Mutating a minibinder against a PHP domain protein

The target was a PHP domain-containing protein from Bacillota, and the sequence used may represent just one of its domains.

Target sequence: MSYIDLHIHSSYSNDGEFEPKVLVDQCLERKIKYFSIADHNCVKAIYEAKLYCKDKDIKIIPAVELDCIFNTVNLHVLGYGIDYQSSIFNEIEKNIILQEQTASQKRIKLIRELGIDFSDEIIADLSKNGIVTGEMIAEAAMQFDKEHINPLLEPYYEDGSRSDNHYVNFYWDYCAQGKPAYAEVKFIKLQEAIKVIEENGGIPVLAHPGNNIKENGALLEAIIGCGIKGI

The starting design was an 88-residue minibinder: GKRRYIIASLNDDGQLNFVFFTEDDDDDRIDFYLVVQFDKDDDFSVSFLLKFIELIFKNLGLEGDPFYKEFLDKIIDFLKKNFPYYFR

The predicted pose of the binder on its target:
Amino acid sequence: MSYIDLHIHSSYSNDGEFEPKVLVDQCLERKIKYFSIADHNCVKAIYEAKLYCKDKDIKIIPAVELDCIFNTVNLHVLGYGIDYQSSIFNEIEKNIILQEQTASQKRIKLIRELGIDFSDEIIADLSKNGIVTGEMIAEAAMQFDKEHINPLLEPYYEDGSRSDNHYVNFYWDYCAQGKPAYAEVKFIKLQEAIKVIEENGGIPVLAHPGNNIKENGALLEAIIGCGIKGI
Amino acid sequence: GKRRYIIASLNDDGQLNFVFFTEDDDDDRIDFYLVVQFDKDDDFSVSFLLKFIELIFKNLGLEGDPFYKEFLDKIIDFLKKNFPYYFR
Repeated sequence: MSYIDLHIHSSYSNDGEFEPKVLVDQCLERKIKYFSIADHNCVKAIYEAKLYCKDKDIKIIPAVELDCIFNTVNLHVLGYGIDYQSSIFNEIEKNIILQEQTASQKRIKLIRELGIDFSDEIIADLSKNGIVTGEMIAEAAMQFDKEHINPLLEPYYEDGSRSDNHYVNFYWDYCAQGKPAYAEVKFIKLQEAIKVIEENGGIPVLAHPGNNIKENGALLEAIIGCGIKGI
Repeated sequence: GKRRYIIASLNDDGQLNFVFFTEDDDDDRIDFYLVVQFDKDDDFSVSFLLKFIELIFKNLGLEGDPFYKEFLDKIIDFLKKNFPYYFR
């Protein structure tokens, strides 16, 4: 039986399915007493959920999951107990959204310049808020090449060498860092993320560090030494 | 007045949570001091967890703080109850 759940994503995140009110009801059914909605670079769910929690036997802890970078390593840092009404979180979100939209247009352009085409209508149907991923482009391109004649897409069709996870493989082959259709999104540095969280009343917590961090004691110690108060 | 909470729990999703915070009775303000979350499916190890907690407290300069001892005692008691094999 759960008592606390501090790392839930809402529909305000790409990887969240449920609206904030639904998440509160699910937490109530699970008899959770304390929970956090920690959306990626977004605090918008918190006010809505907090109003819905009023007069119910549950409490929301304001939180955010910030994308950041330490040296060349991308990290997620959770902020718990933040002043979610601070304008800095809206500024961070707005900056990331604008960068993602710009990166989407660049990615589309670069893929087409390589000789891979697709319907603007299919891309629009797949996209969300003008954000287009490499996986979405792969899906759109494969639908467009109905006769399977583009040799650049041949590995991703049935019996192809990359068909076992074709949309994700396309991303890694074309859109990842160092690949021809890479479009950079610049995240804030770890120390800046920690500063933003702490200046707004929160504590910074390292989210789900990968094995490359956990197995590298010096890197892990350096990350924690920046002021991390949890993992 | 402020109420202090030291929570140690295992979620239905297999996530370990060790949390220390205070809650103000008058305005529902919650002040966090420390959060440790650990997915049991992510190469969980009691020794790694304790080393990690020790490193955090050392870097925060809290090794001699009474809250460190209270928090650590709570974690050890929870782990002894739920994972006794590691304490034999």

The site took in both ends of the target chain, a hydrophobic patch formed by I61, Y80, I203 and V205, and a helical surface bearing L220 and I224. The binder's first two strands lay against target Y3, I4 and Y34. Its third strand covered the patch and made backbone hydrogen bonds with target I231, while its first helix rested on the helical surface and on target residues 229 to 231.

All structures and binding outcomes described here were computed, not measured. Each candidate was made from the best design so far, called the reference, and compared with it. Mutations always refer to binder residues.

Following N17E, the binder was predicted to bind less tightly than the starting reference. N17, on the second strand, had packed against target I4, and with glutamate there the complex could not be modelled with confidence. A negative charge near target D5 may have been unfavorable in this setting.

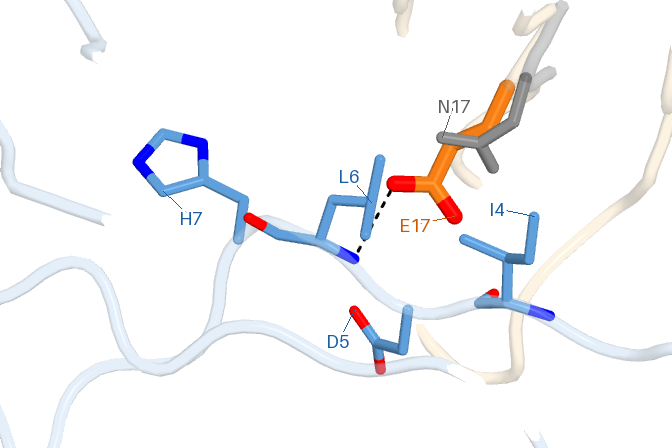
N17E beside target I4, D5, L6 and H7, with the old side chain in gray, the new one in orange and target residues in blue. Dashes in these pictures mark polar contacts in a single prediction; the text goes by what most predictions agree on, which may be fewer bonds.

For L10I/I30V/D43A, predicted affinity stayed about level, and the reference was retained. Position 10 remained at the fringe of the target's N terminus. On the third strand, valine packed against target I61, which I30 had only grazed, while alanine gave up the faint contact between loop residue D43 and target N211. Binder D12 also gained a salt bridge to target R30. These small changes may have offset one another.

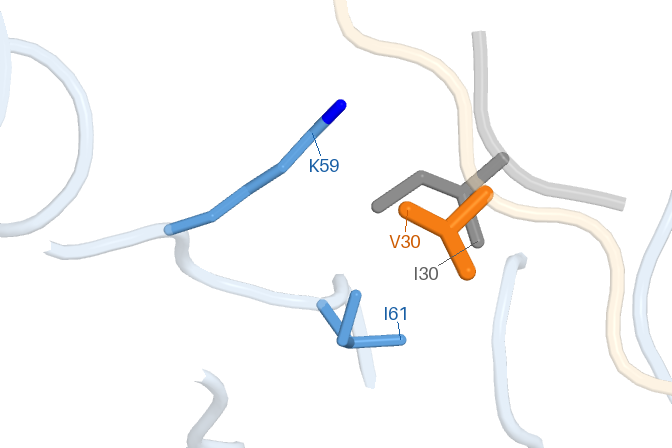
I30V with target K59 and I61.

Y33L was expected to weaken binding. The third-strand tyrosine had only brushed target I203 and K229, yet the leucine variant had no reliable bound arrangement. Such light contacts did not explain the loss, though the ring may have supported the binder's own fold.

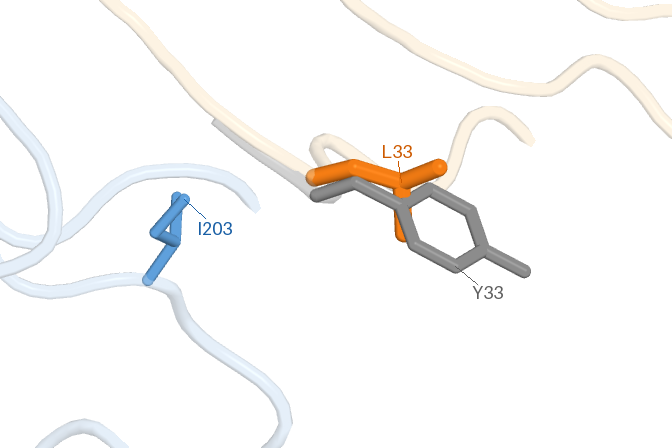
Y33L near target I203.

The combination L10G/D28E/V36D/L60W disfavored binding in the prediction, and its placement on the target was uncertain. L10 and V36 had been marginal contacts, but D28 had formed a salt bridge with target K59, and L60 had packed on target K229. Glycine and aspartate are both poor strand formers, so a disturbed sheet was one possible cause.

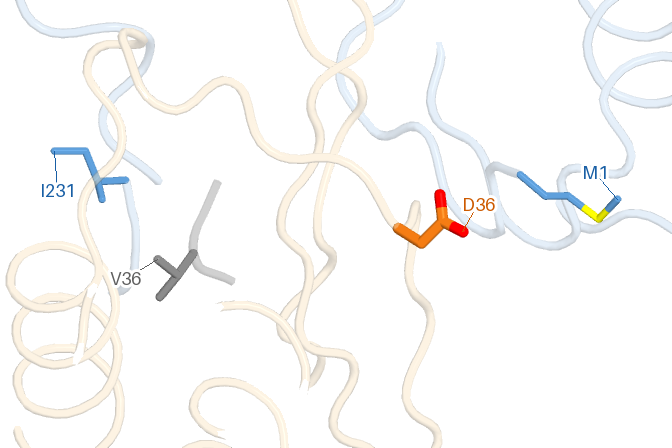
V36D with target M1 and I231, the variant laid onto the earlier design's pose.

Against the reference, L34E/V35F/Q37Y was computed to be the weaker binder, with no dependable model of the complex. All three positions lay on the third strand. L34 had packed on target K229, V35 on Y80, I203 and V205, and Q37 had hydrogen-bonded to Y80. Both V35 and Q37 also paired with the backbone of target I231. Aromatic rings may have been too bulky where the chains approached so closely.

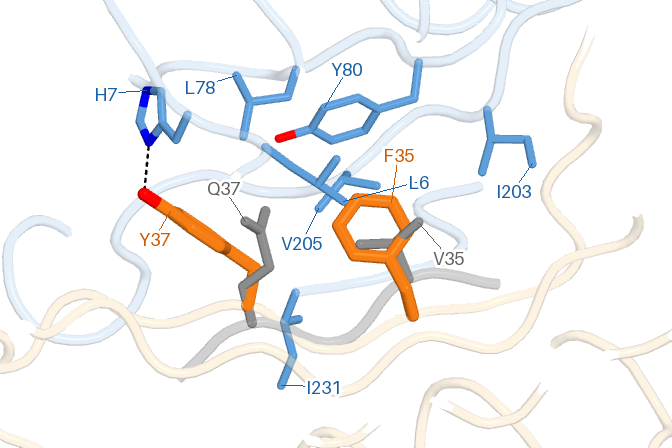
V35F/Q37Y among target L6, H7, L78, Y80, I203, V205 and I231.

With N17L/F21I/E23Y/N59H, the binder was predicted to hold the target less tightly, and its position again became unclear. On the second strand, N17 had touched target I4, F21 had packed on Y34, and E23 had formed a salt bridge with K59 that tyrosine could not reproduce. Helix residue N59 had barely reached target I224 and G225. Removing the charge pair was a plausible cost, but it was not tested alone.

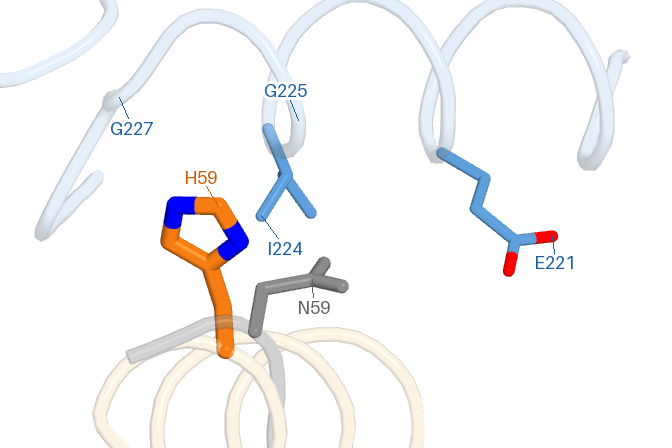
N59H near target E221, I224, G225 and G227.

Predicted affinity went down for Y5L/V19I/V35R/Q37R, which yielded no trustworthy complex. Y5 had lightly touched target Y34, and V19 had packed on I4. The arginines put long, charged side chains where V35 had met the hydrophobic patch and Q37 had bonded to target Y80. Burying charge there would probably be costly.

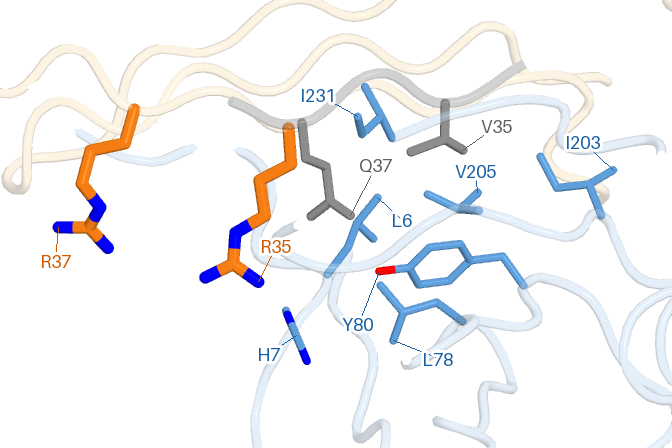
V35R/Q37R among target L6, H7, L78, Y80, I203, V205 and I231, the variant laid onto the earlier design's pose.

F52A was expected to improve binding greatly, and it became the reference. The phenylalanine, in the first helix, had packed on target I224, G230 and I231, whereas alanine packed on L220 and I231. Binder F48 lost its contact with target K214, but the preceding loop engaged: D42 packed on target H208 and hydrogen-bonded to the backbone of G210, and D43 packed on G210. The large ring had probably kept the helix and loop from settling onto the target. A residue can make contacts of its own while obstructing better ones nearby.

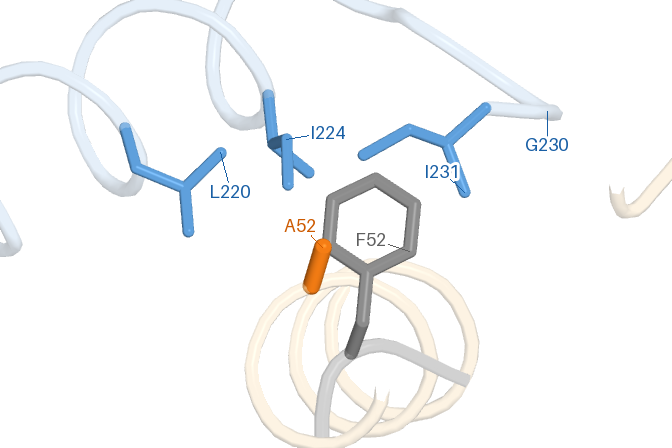
F52A with target L220, I224, G230 and I231.

On this new background, I7T/F32I/F48L/L49T strongly disfavored predicted binding, leaving no convincing bound structure. I7 had packed on target Y3 and Y34, F32 on L6, I61, Y80 and I203, and F48 on I213, E215, N216 and L220. L49 had only grazed target I231. Every replacement was smaller, and two were polar, so the candidate probably lost hydrophobic packing in several regions at once.

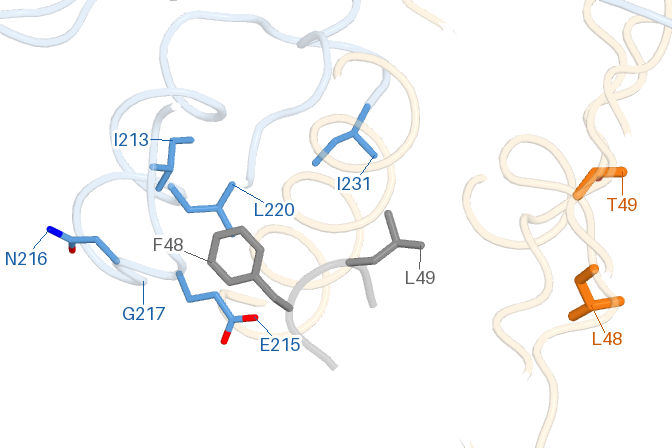
F48L/L49T with target I213, E215, N216, G217, L220 and I231, the variant laid onto the earlier design's pose.

R3Y/V19S/I30Q/N59R was also computed to bind far more weakly than the reference, and it could not be placed reliably. R3 no longer had a steady partner in the reference, but V19 packed on target I4, I30 packed on I61, and N59 hydrogen-bonded to the backbone of I224. Serine and glutamine would have brought polar groups against two isoleucines, a likely mismatch, although arginine at 59 may also have contributed.

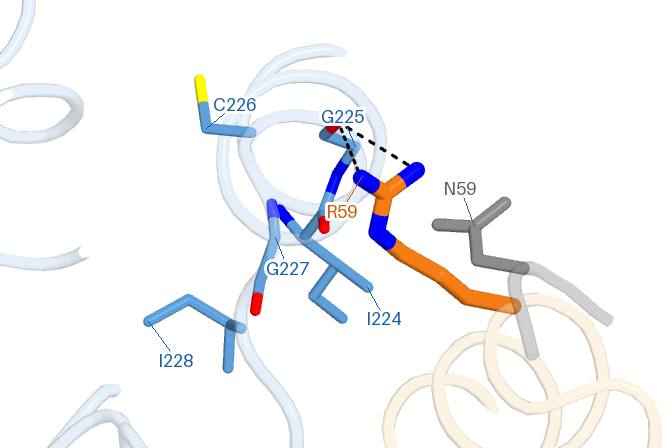
N59R beside target I224, G225, C226, G227 and I228.

When N17E was made on the F52A reference, the binder was predicted to bind less tightly. The asparagine here only skimmed target I4 and L6. Glutamate packed on D5 and L6 and hydrogen-bonded to the L6 backbone, but it also sat close to the negative charge of D5. In this background, repulsion may have outweighed the added contacts.

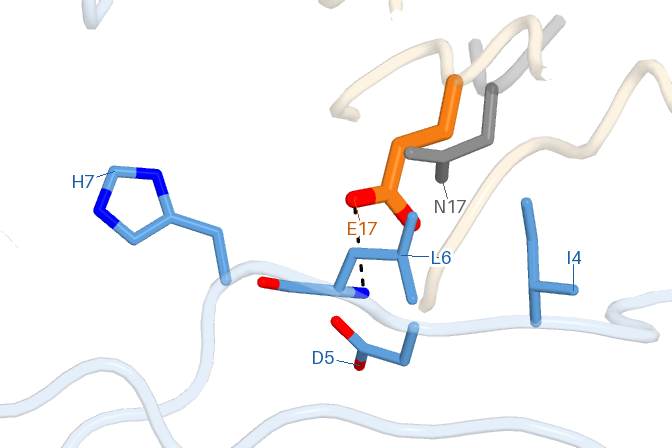
N17E with target I4, D5, L6 and H7.

Computed affinity fell with N11A/R29M/D43E. Position 11 kept only faint contacts, and position 29 had no steady target partner before or after. D43 had packed on target G210, whereas the longer glutamate merely brushed G210, N211 and E215. Binder D42 and F48 gained packing on target G210 and P209, respectively, but I30 lost I61 and F44 lost P209. The rearranged loop may have fitted less well.

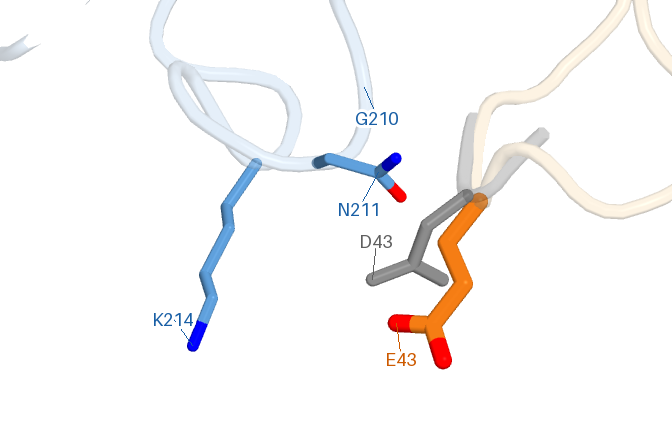
D43E near target G210, N211 and K214.

D13I/N17G/F32I/F44V was expected to weaken binding. Isoleucine at 13 removed a negative charge near target D5, but neither it nor G17 made steady contact. I32 kept target I61 and I203 while losing L6 and Y80. In the loop, F44 had packed on target P209, G210 and E215, whereas valine barely reached the latter two, and binder D43 came away from G210. Lost packing apparently outweighed any relief of repulsion.

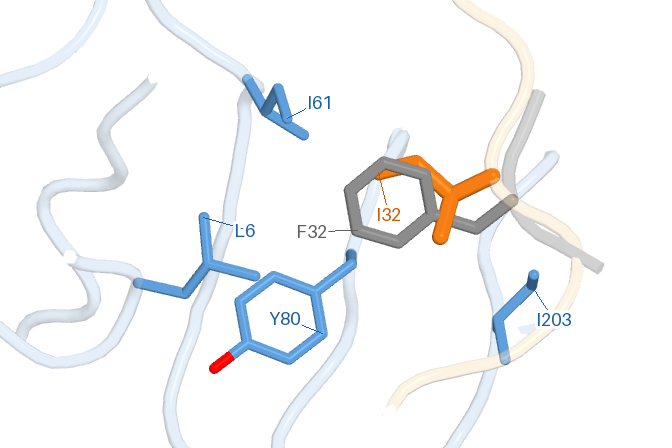
F32I with target L6, I61, Y80 and I203.

L10E/F21M/F44M favored binding in the prediction and was carried forward as the reference, together with F52A. L10 had scarcely touched target M1 and S2, but E10 hydrogen-bonded to S2 through its backbone. The flexible methionines preserved hydrophobic contacts, M21 with target Y34 and M44 with P209, although M44 gave up G210 and E215. Binder N11 gained packing and a hydrogen bond with target D5, and D12 packed on R30. A closer fit along the first strand may have helped, but no mutation could be credited individually.

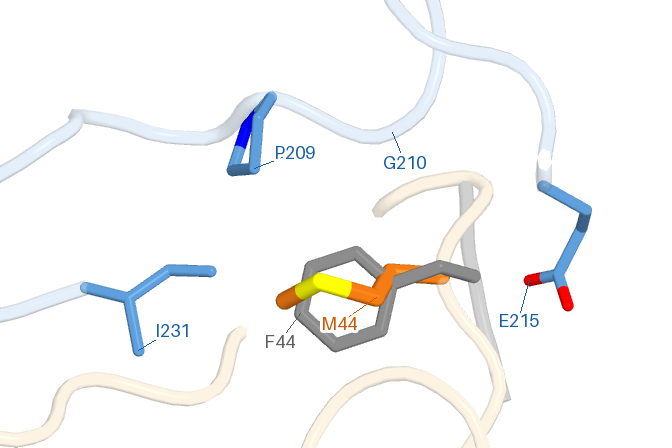
F44M with target P209, G210, E215 and I231.

Compared with that reference, V19A/L34I/Q37Y/S45Y was modelled as a much weaker binder. Alanine nearly lost the contact of V19 with target I4, while position 34 stayed marginal. Y37 kept the backbone pairing with target I231 and packed on H7, but forfeited the hydrogen bond to Y80. Y45 lost the bonds that S45 had made to target E215 through its side chain and backbone. Binder S9, V35 and D42 also lost contacts with target Y3, V205 and H208, respectively, suggesting that the interface had loosened broadly.

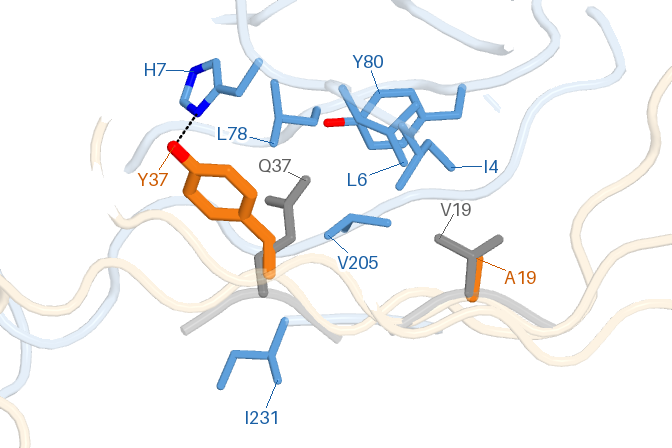
Q37Y and V19A with target I4, L6, H7, L78, Y80, V205 and I231.

Following N17E/L34F/S47D/N59H, the binder was predicted to bind more tightly, and this candidate became the reference. In place of the light touch of N17, E17 packed on target I4, D5 and L6 and bonded to the L6 backbone, still close to the charge of D5. F34 packed on target K229 and G230, and H59 packed on G225 and bonded to its backbone, where both old residues had made only glancing contacts. Position 47 had no steady partner either way. Binder I56 gained target I228, while N11 lost its bond to D5. Since N17E alone had twice lowered predicted binding, the gains around the target's C terminus may have compensated for it, or the new background may have suited it better.

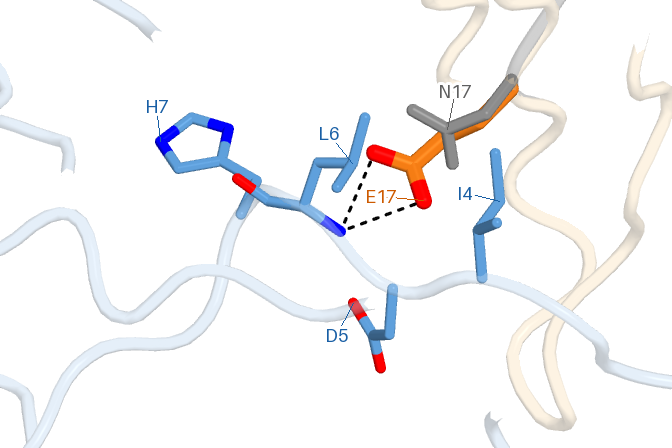
N17E alongside target I4, D5, L6 and H7.

The best design overall was therefore L10E/N17E/F21M/L34F/F44M/S47D/F52A/N59H. Its interface was modelled with confidence, and it was predicted to bind far better than the starting design.

Final sequence: GKRRYIIASENDDGQLEFVFMTEDDDDDRIDFYFVVQFDKDDDMSVDFLLKAIELIFKHLGLEGDPFYKEFLDKIIDFLKKNFPYYFR

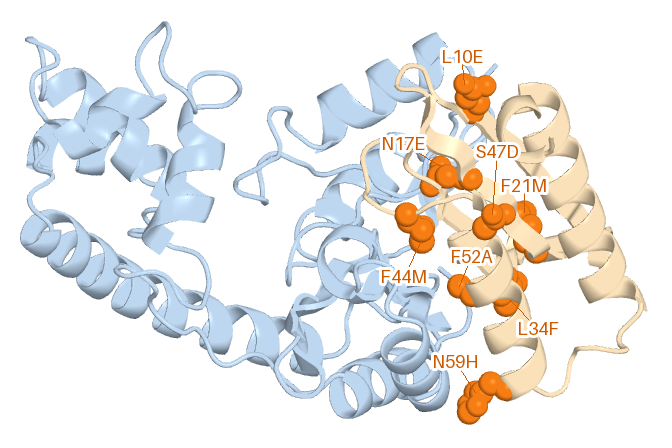
The whole final complex, with the target in pale blue, the binder in pale orange and side chains that differ from the start as orange spheres.

The predictions favored a binder whose third strand paired with target I231, with compact hydrophobic V35 against Y80 and V205, Q37 bonding to Y80, and aromatic F32 spanning L6, I61, Y80 and I203. They favored hydrophobic side chains at binder positions 7, 19, 21 and 30, facing target I4, Y34 and I61, and acidic E23 and D28 beside target K59. In the helix, the clearest preference was for a small residue at 52, flanked by hydrophobic F48, L55 and I56 on target L220 and I224. The best design also held the target's 208 to 215 stretch with short polar D42, D43 and S45 and with M44, and met its C-terminal region with F34 and H59.

The predictions argued against a bulky ring at 52, leucine at 33, and glutamate at 17 as a lone change. Large or charged residues at 35 and 37, smaller ones at 32 and 48, alanine or serine at 19, and tyrosine at 45 also appeared unfavorable, though less certainly, because each was tested only alongside other mutations.